Designing a nanobody against a MarR family transcriptional regulator

The nanobody covers a surface of this MarR family transcriptional regulator made mostly of loops and helices, where charged side chains lie among hydrophobic ones.

Target sequence: MKELKIKRVYEAPALDDGVRILVDRLWPRGIKKEDAHIDFWDKEIAPSTELREWFGHKPELFEEFSKKYMQELKNHEDRLKEIKEMLKTKNVTLVYGAKDTKDNQAVVLKKVIDKI

Starting nanobody: EVQLVESGGGVVQPGGSLRLSCAASGFTLSDSTNYWYRQAAGIERELIAAITIYGSAQYVDSVKGRFTISRDNSENTMYLQMNSLRAEDTGLYYCARISFLKRGGTNRLEFYESWGQGTLVTVSS

In silico complex, binder last:
């Protein structure tokens, strides 16, 4: 398996990022599509609007957010397997906009994909 | 039919220049990220440069400042300008693209790779 990475959208893209998948439902503020180097914007795998708004990037809610998001991801098992399949031949980087590099949806998503 | 055809390879002295071309047919190059790879004898194929749908370029450190990737959308052709060539640049150069296909009636995605046949670059005195 090649490497599954997570990276904030405001960090410089690198060739070893491989396939760059944006996992936000909304386009991140302050960055042009030309500069983000996103190969696929996967709005559907991102947390629901309701869950994102409830979480509000509050670290104290992250554990419960993770459980709720993992529950939502059960509806996307085929998509998760497709990402896992890409990893057989390509690096994949889950790209996100949130300021918190530890308590965000990409961290949860990576954990879920790693366990497949 | 999807095709990528590389050309422009040849023999050149160290310090010289070559311009490689990658002509595409059956699809539009600017609809996806396009890549240049190279392969020296006995070594795994190496990604060296990429150009996004918006024309932004990225390079590996070993070619940065010497190679320039570009695309002419009217000709559906991608280029690699190689300057200050070194012996270690010798190899077979490939262009490639990756696309994502959505299967009808589902949200399932499949990725697809397209490769050219390669063009040989030899850097020797």
């Amino acid at each position: 398996m090649k490497e599954l990475k997570i990276k904030r959208v405001y960090e410089a893209p690198a060739l070893d990022d491989g396939v760059r998948i944006l996992v936000d439902r909304l386009w991140p503020r302050g960055i042009k599509k030309e500069d983000a180097h996103i190969d696929f914007w996967d709005k559907e795998i991102a947390p629901s609007t309701e869950l994102r708004e409830w979480f509000g990037h509050k670290p104290e809610l992250f554990e419960e957010f993770s459980k709720k998001y993992m529950q939502e991801l059960k509806n996307h098992e085929d998509r998760l397997k497709e990402i896992k399949e890409m990893l057989k031949t390509k690096n994949v980087t889950l790209v996100y906009g949130a300021k918190d590099t530890k308590d965000n949806q990409a961290v949860v998503l990576k954990k879920v994909i790693d366990k497949i | 039919e999807v095709q990528l055809v590389e050309s422009g390879g040849g023999v050149v002295q160290p310090g010289g220049s070559l311009r490689l071309s990658c002509a595409a047919s059956g699809f539009t190059l600017s609809d996806s990220t396009n890549y240049w790879y190279r392969q020296a004898a006995g070594i795994e194929r190496e990604l060296i440069a990429a150009i996004t749908i918006y024309g932004s370029a990225q390079y590996v450190d070993s070619v940065k400042g010497r190679f320039t990737i570009s695309r002419d959308n009217s000709e559906n052709t991608m280029y690699l300008q190689m300057n200050s060539l070194r012996a270690e640049d010798t190899g077979l150069y490939y262009c490639a693209r990756i696309s994502f296909l959505k299967r009808g009636g589902t949200n399932r995605l499949e990725f697809y790779e397209s490769w050219g046949q390669g063009t040989l670059v030899t850097v020797s005195s």

Every structure here is predicted, and every verdict on binding is calculated from those structures rather than measured. Numbering runs sequentially along each chain, without an antibody scheme. All changes are in the binder, and each candidate is made from and compared with the current lead, the best design so far.

1. Q: What does L to I at position 109, in CDR3, do? A: Predicted binding is essentially unchanged. Either side chain rests against target F40 and R79, while the backbone hydrogen-bonds to target E82. The site appears to accept both isomers, and the starting design remains the current lead.

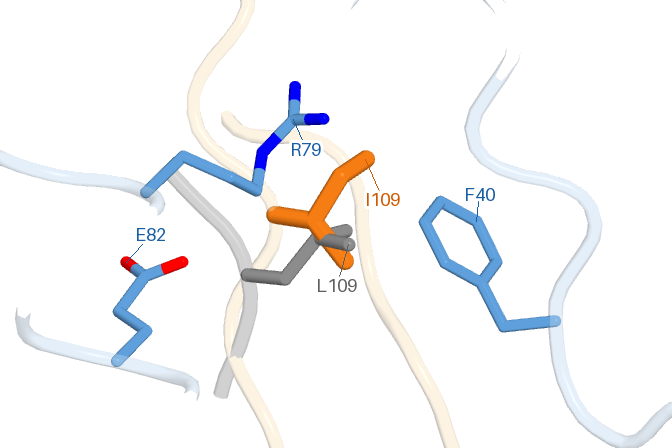
L to I at position 109, with the old side chain in gray, the new one in orange and target F40, R79 and E82 in blue. Dashes in these pictures mark polar contacts in a single prediction; a bond that most other predictions lack is treated as absent in the text.

2. Q: How does S to G at position 56, in CDR2, fare? A: The modelled interface improves greatly, making this the current lead. Serine hydrogen-bonds to the backbone of target E34 and lies against H37, whereas glycine only grazes them. Elsewhere, binder T33 settles against target D39 and the backbone of binder F111 bonds to target E82, while binder Y54 leaves target E34 and binder Q58 loses its bond to target H37. These mixed shifts do not readily explain so large a gain.

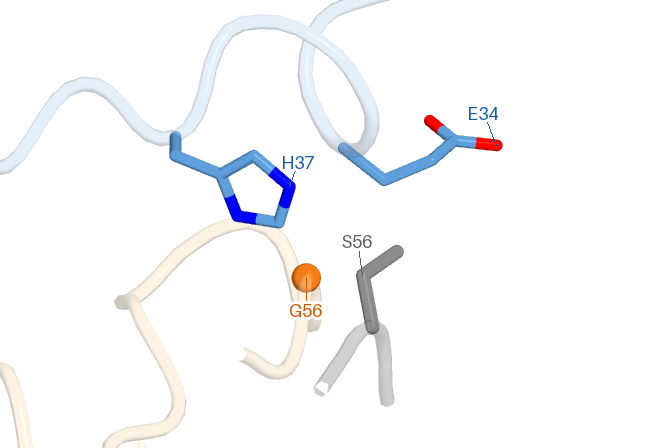
S to G at position 56, with target E34 and H37.

3. Q: What follows from Y to E at position 54, in CDR2? A: The candidate is strongly disfavored by the calculation and is dropped. Tyrosine leans on target K33, but with glutamate the binder cannot be placed reliably. Possibly a negative charge, even near a lysine, is no substitute for the ring's broad surface.

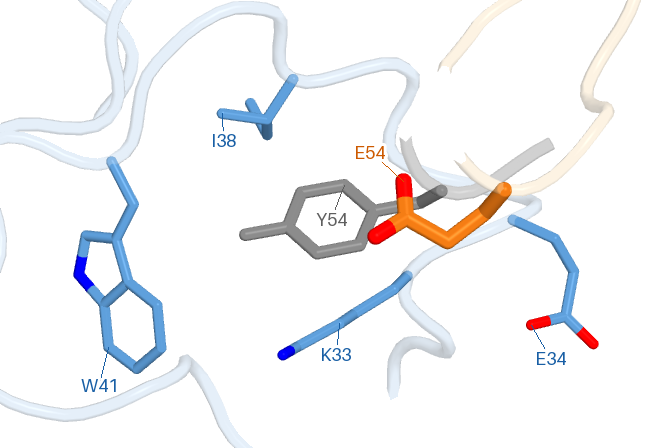
Y to E at position 54, with target K33, E34, I38 and W41.

4. Q: What happens with E to W at position 113, in CDR3? A: Predicted affinity is much lower, so glutamate stays. It lies along target K90 and forms a salt bridge with it, which tryptophan cannot do. Losing that pairing is a plausible cause, though the candidate yields no trustworthy bound arrangement to inspect.

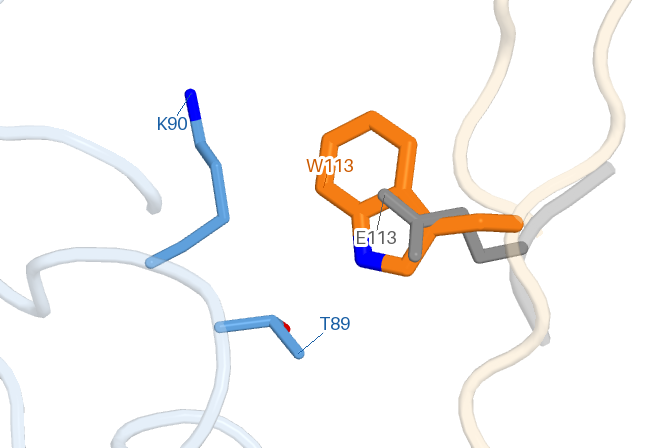
E to W at position 113, with target T89 and K90.

5. Q: How do I to L at position 98 and E to T at position 110, both in CDR3, fare together? A: Predicted binding is improved, and both are carried forward. Residue 98 meets target V19 before and after, and residue 110 remains at the fringe of target E82. Leucine may fit better, or removing an acid may ease repulsion, but neither change can be credited alone.

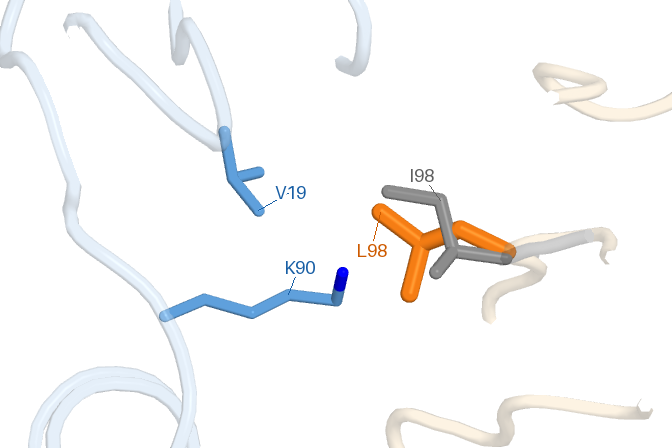
I to L at position 98, with target V19 and K90.

6. Q: What is the effect of T to S at position 33, in CDR1? A: The candidate is superior by the score and becomes the current lead. Serine keeps the hydrogen bond to target D39 without threonine's packing against it, and binder Y35 now bonds to D39 too. Removing the methyl group may let both hydroxyls reach the carboxylate.

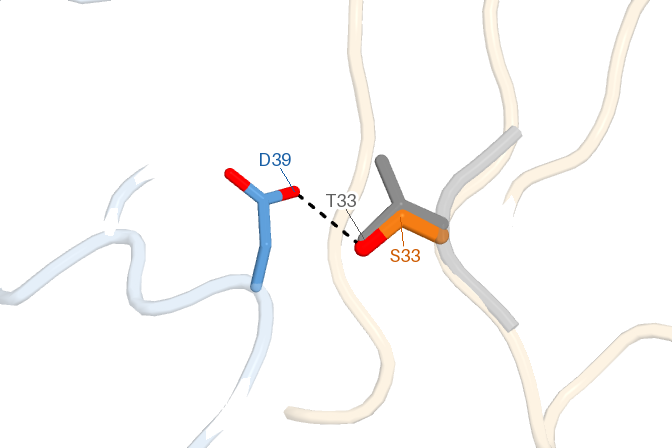
T to S at position 33, with target D39.

7. Q: What comes of L to V at position 109 with E to D at position 113? A: The modelled interface deteriorates, and neither is kept. Valine still touches target F40 and R79, and aspartate still pairs with target K90, although binder Q58 loses contact with target L15. The shorter side chains may reach their partners less comfortably, but their effects cannot be separated.

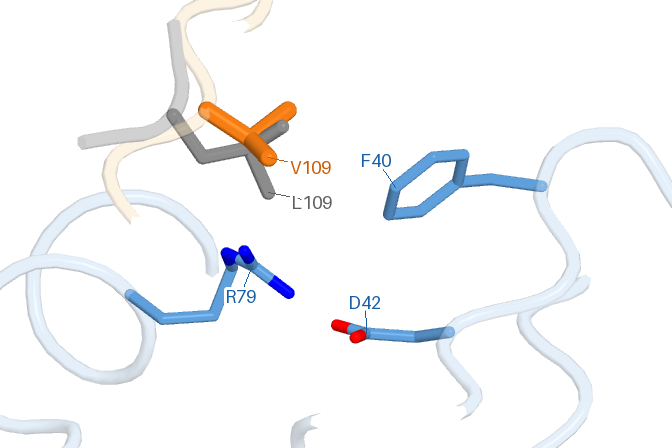
L to V at position 109, with target F40, D42 and R79.

8. Q: What about Q to L at position 58, in CDR2, with F to W at position 111, in CDR3? A: Predicted affinity is higher, and both enter the current lead. Leucine gives up a hydrogen bond to the backbone of target P13 but covers A14 as well as P13, L15 and H37. Tryptophan keeps phenylalanine's contact with target E82, E85 and M86, and replaces a bond from the binder's backbone with side-chain hydrogen bonding to E82's backbone and side chain. Broader nonpolar contact, the indole NH or both may be responsible.

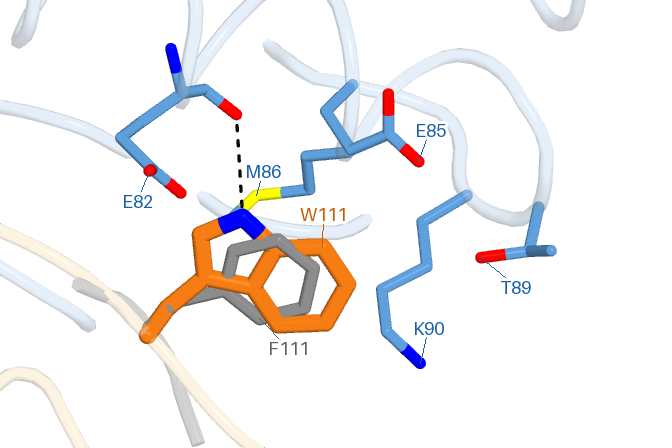
F to W at position 111, with target E82, E85, M86, T89 and K90.

9. Q: How does G to I at position 56 turn out? A: Predicted binding is sharply reduced, so glycine stays. Isoleucine presses against target H37, and binder Y54 regains target E34. However, binder Y35, T52 and L58 lose their contacts with target D39, I38 and A14, respectively. This suggests that a bulky, branched side chain here displaces other parts of the binder.

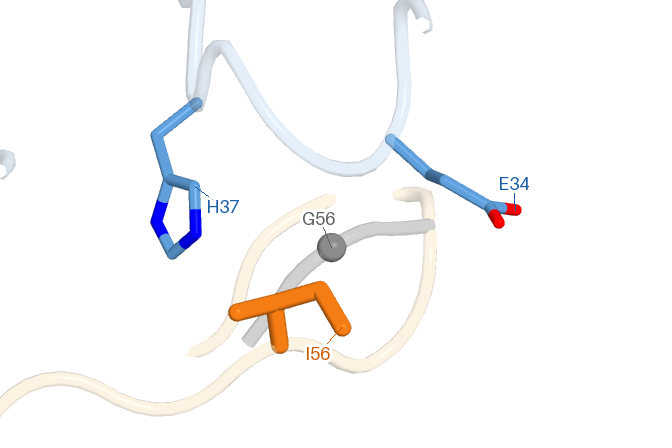
G to I at position 56, with target E34 and H37.

10. Q: What results from Y to R at position 35, in CDR1, with Y to R at position 54? A: The pair is disfavored by the calculation and is discarded. Binder R35 turns the hydrogen bond with target D39 into a salt bridge but sits near target K90. Binder R54 lies against target K33 and E34, without tyrosine's contact with I38. Each arginine thus approaches a lysine, and repulsion may outweigh the gains.

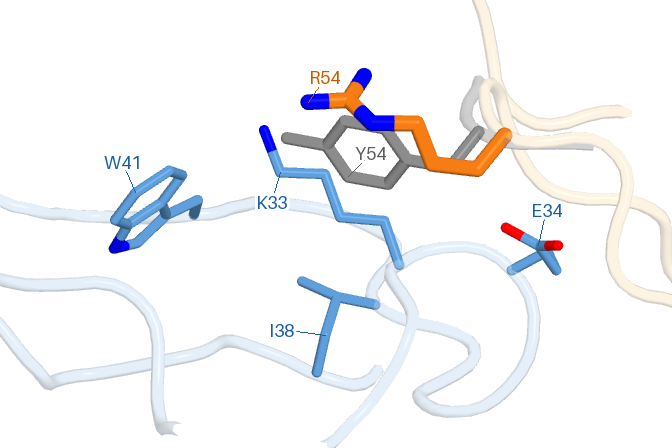
Y to R at position 54, with target K33, E34, I38 and W41.

11. Q: What does L to Y at position 98 do? A: This candidate is inferior by the score, and leucine is retained. Tyrosine contacts target K90 instead of V19. Binder W111 picks up target V19 but loses both its hydrogen bonding and its packing with target E82. The larger ring seems to disturb how its CDR3 neighbor sits.

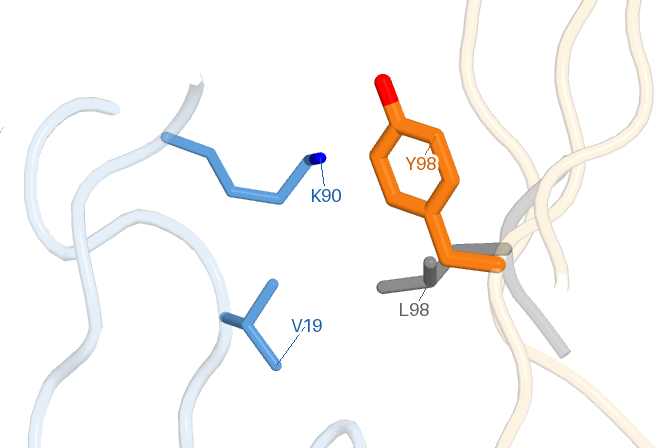
L to Y at position 98, with target V19 and K90.

12. Q: How does G to N at position 56 compare? A: Predicted affinity is lower, and the current lead stands. Asparagine bonds to the backbone of target E34 and rests on E34 and H37, which glycine scarcely reaches, but binder T52 loses target I38. The added bulk may cost more than the new contacts return.

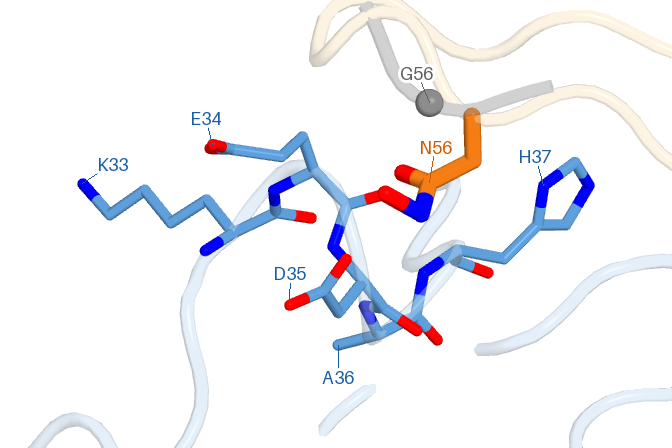
G to N at position 56, with target K33, E34, D35, A36 and H37.

13. Q: What follows from S to T at position 33 with Y to G at position 54? A: The modelled interface deteriorates badly, and both are rejected. Threonine again lies against target D39, and binder Y35 loses its bond there. Glycine cannot replace tyrosine's packing on target K33 and I38. Since threonine is already the less favored option in candidate 6, the missing ring cannot take all the blame.

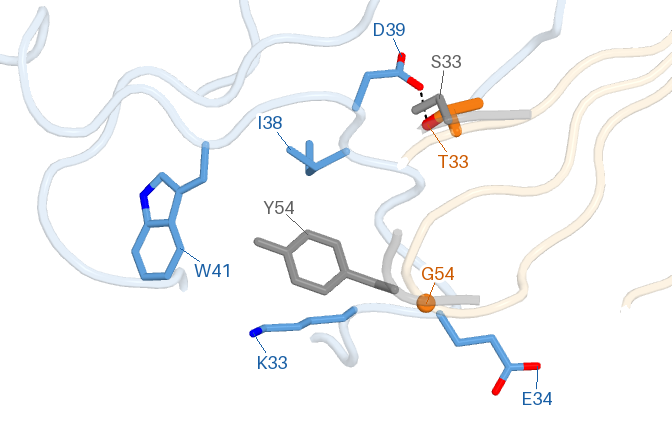
Y to G at position 54 and S to T at position 33, with target K33, E34, I38, D39 and W41.

14. Q: What is the effect of T to S at position 110? A: Predicted binding is about the same, and threonine remains. It only brushes target E82, and serine makes no lasting target contact, so the methyl group probably matters little at this edge of the interface.

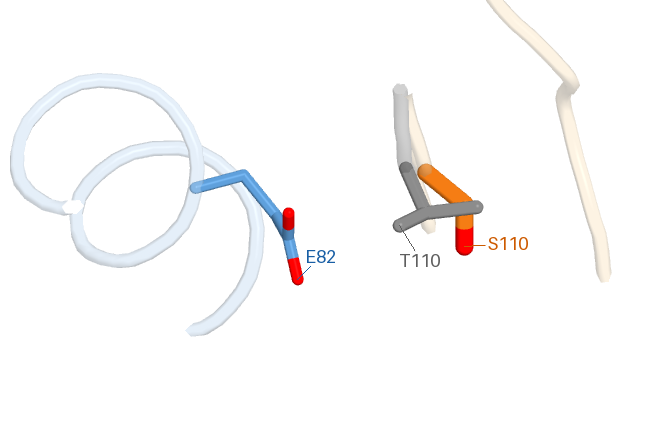
T to S at position 110, with target E82.

15. Q: How do S to I at position 33 and L to G at position 109 fare? A: Predicted affinity is far lower, and neither is adopted. Isoleucine touches target D39 and F40, but D39 loses its hydrogen bonds from binder positions 33 and 35. Glycine bonds to target E82 through its backbone yet gives up leucine's contact with F40 and R79. Binder L98 and F100 also slip off target V19 and M86, respectively. Either change could contribute.

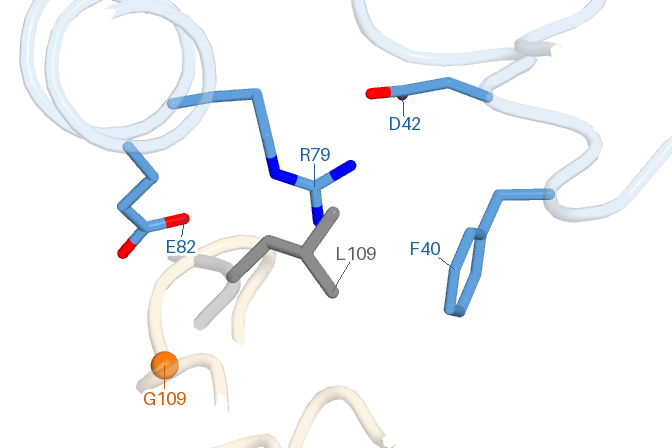
L to G at position 109, with target F40, D42, R79 and E82.

16. Q: What happens with G to S at position 56, restoring the starting residue? A: Predicted binding is roughly unchanged, so glycine is kept. Serine adds packing and hydrogen bonds with target E34 and H37 to no clear benefit. The contrast with candidate 2 suggests that glycine's advantage over serine depends on the surrounding binder residues, several of which now differ.

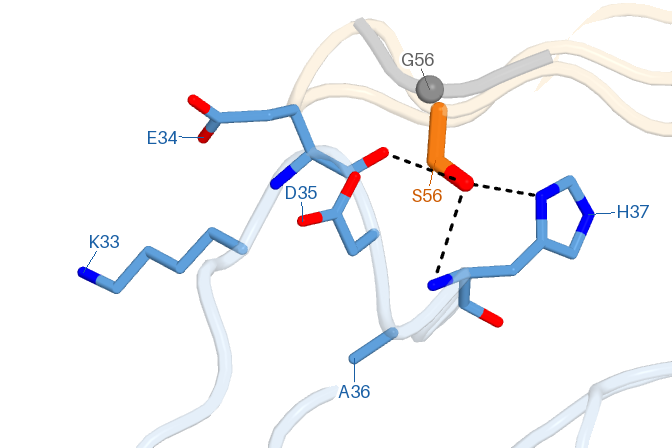
G to S at position 56, with target K33, E34, D35, A36 and H37.

The best design overall is candidate 8, whose predicted binding is greatly improved over the start, with a confidently modelled interface. It carries T to S at position 33, S to G at position 56, Q to L at position 58, I to L at position 98, E to T at position 110 and F to W at position 111.

Final nanobody: EVQLVESGGGVVQPGGSLRLSCAASGFTLSDSSNYWYRQAAGIERELIAAITIYGGALYVDSVKGRFTISRDNSENTMYLQMNSLRAEDTGLYYCARLSFLKRGGTNRLTWYESWGQGTLVTVSS

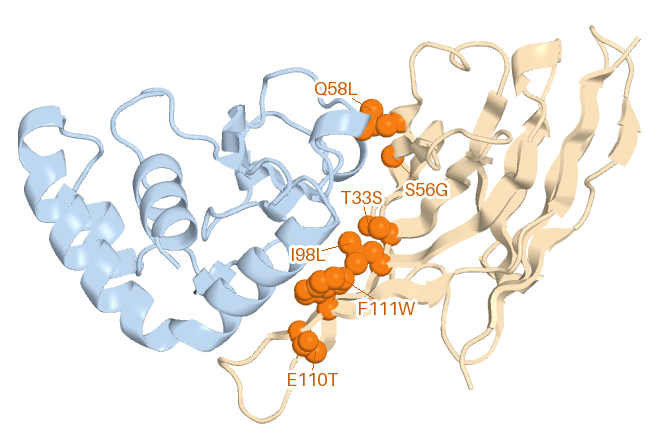
The final complex, with the target in pale blue, the binder in pale orange and side chains that differ from the start as orange spheres.

Against this target, the predictions favor a hydrophobic CDR3 core: binder L98 on target V19, binder F100 on target V19, F40 and M86, leucine or isoleucine at 109 on target F40 and R79, and binder W111 along target E82, E85 and M86. Salt bridges accompany it, from binder R108 to target D78 and from binder E113 to target K90. For the target's D39 they favor hydroxyls, supplied by binder S33 and Y35. In CDR2 they favor tyrosine at 54 against target K33 and I38, and a small residue at 56. Binder L58, tested only alongside W111, covers target P13 to L15 and H37.

The predictions argue against bulk at binder position 56, glutamate at 54, tyrosine at 98 and tryptophan at 113. Less certainly, because these changes come in pairs, they also discourage arginines beside the target's lysines, losing the hydroxyl at 33, and shortening the side chains at 54, 109 and 113.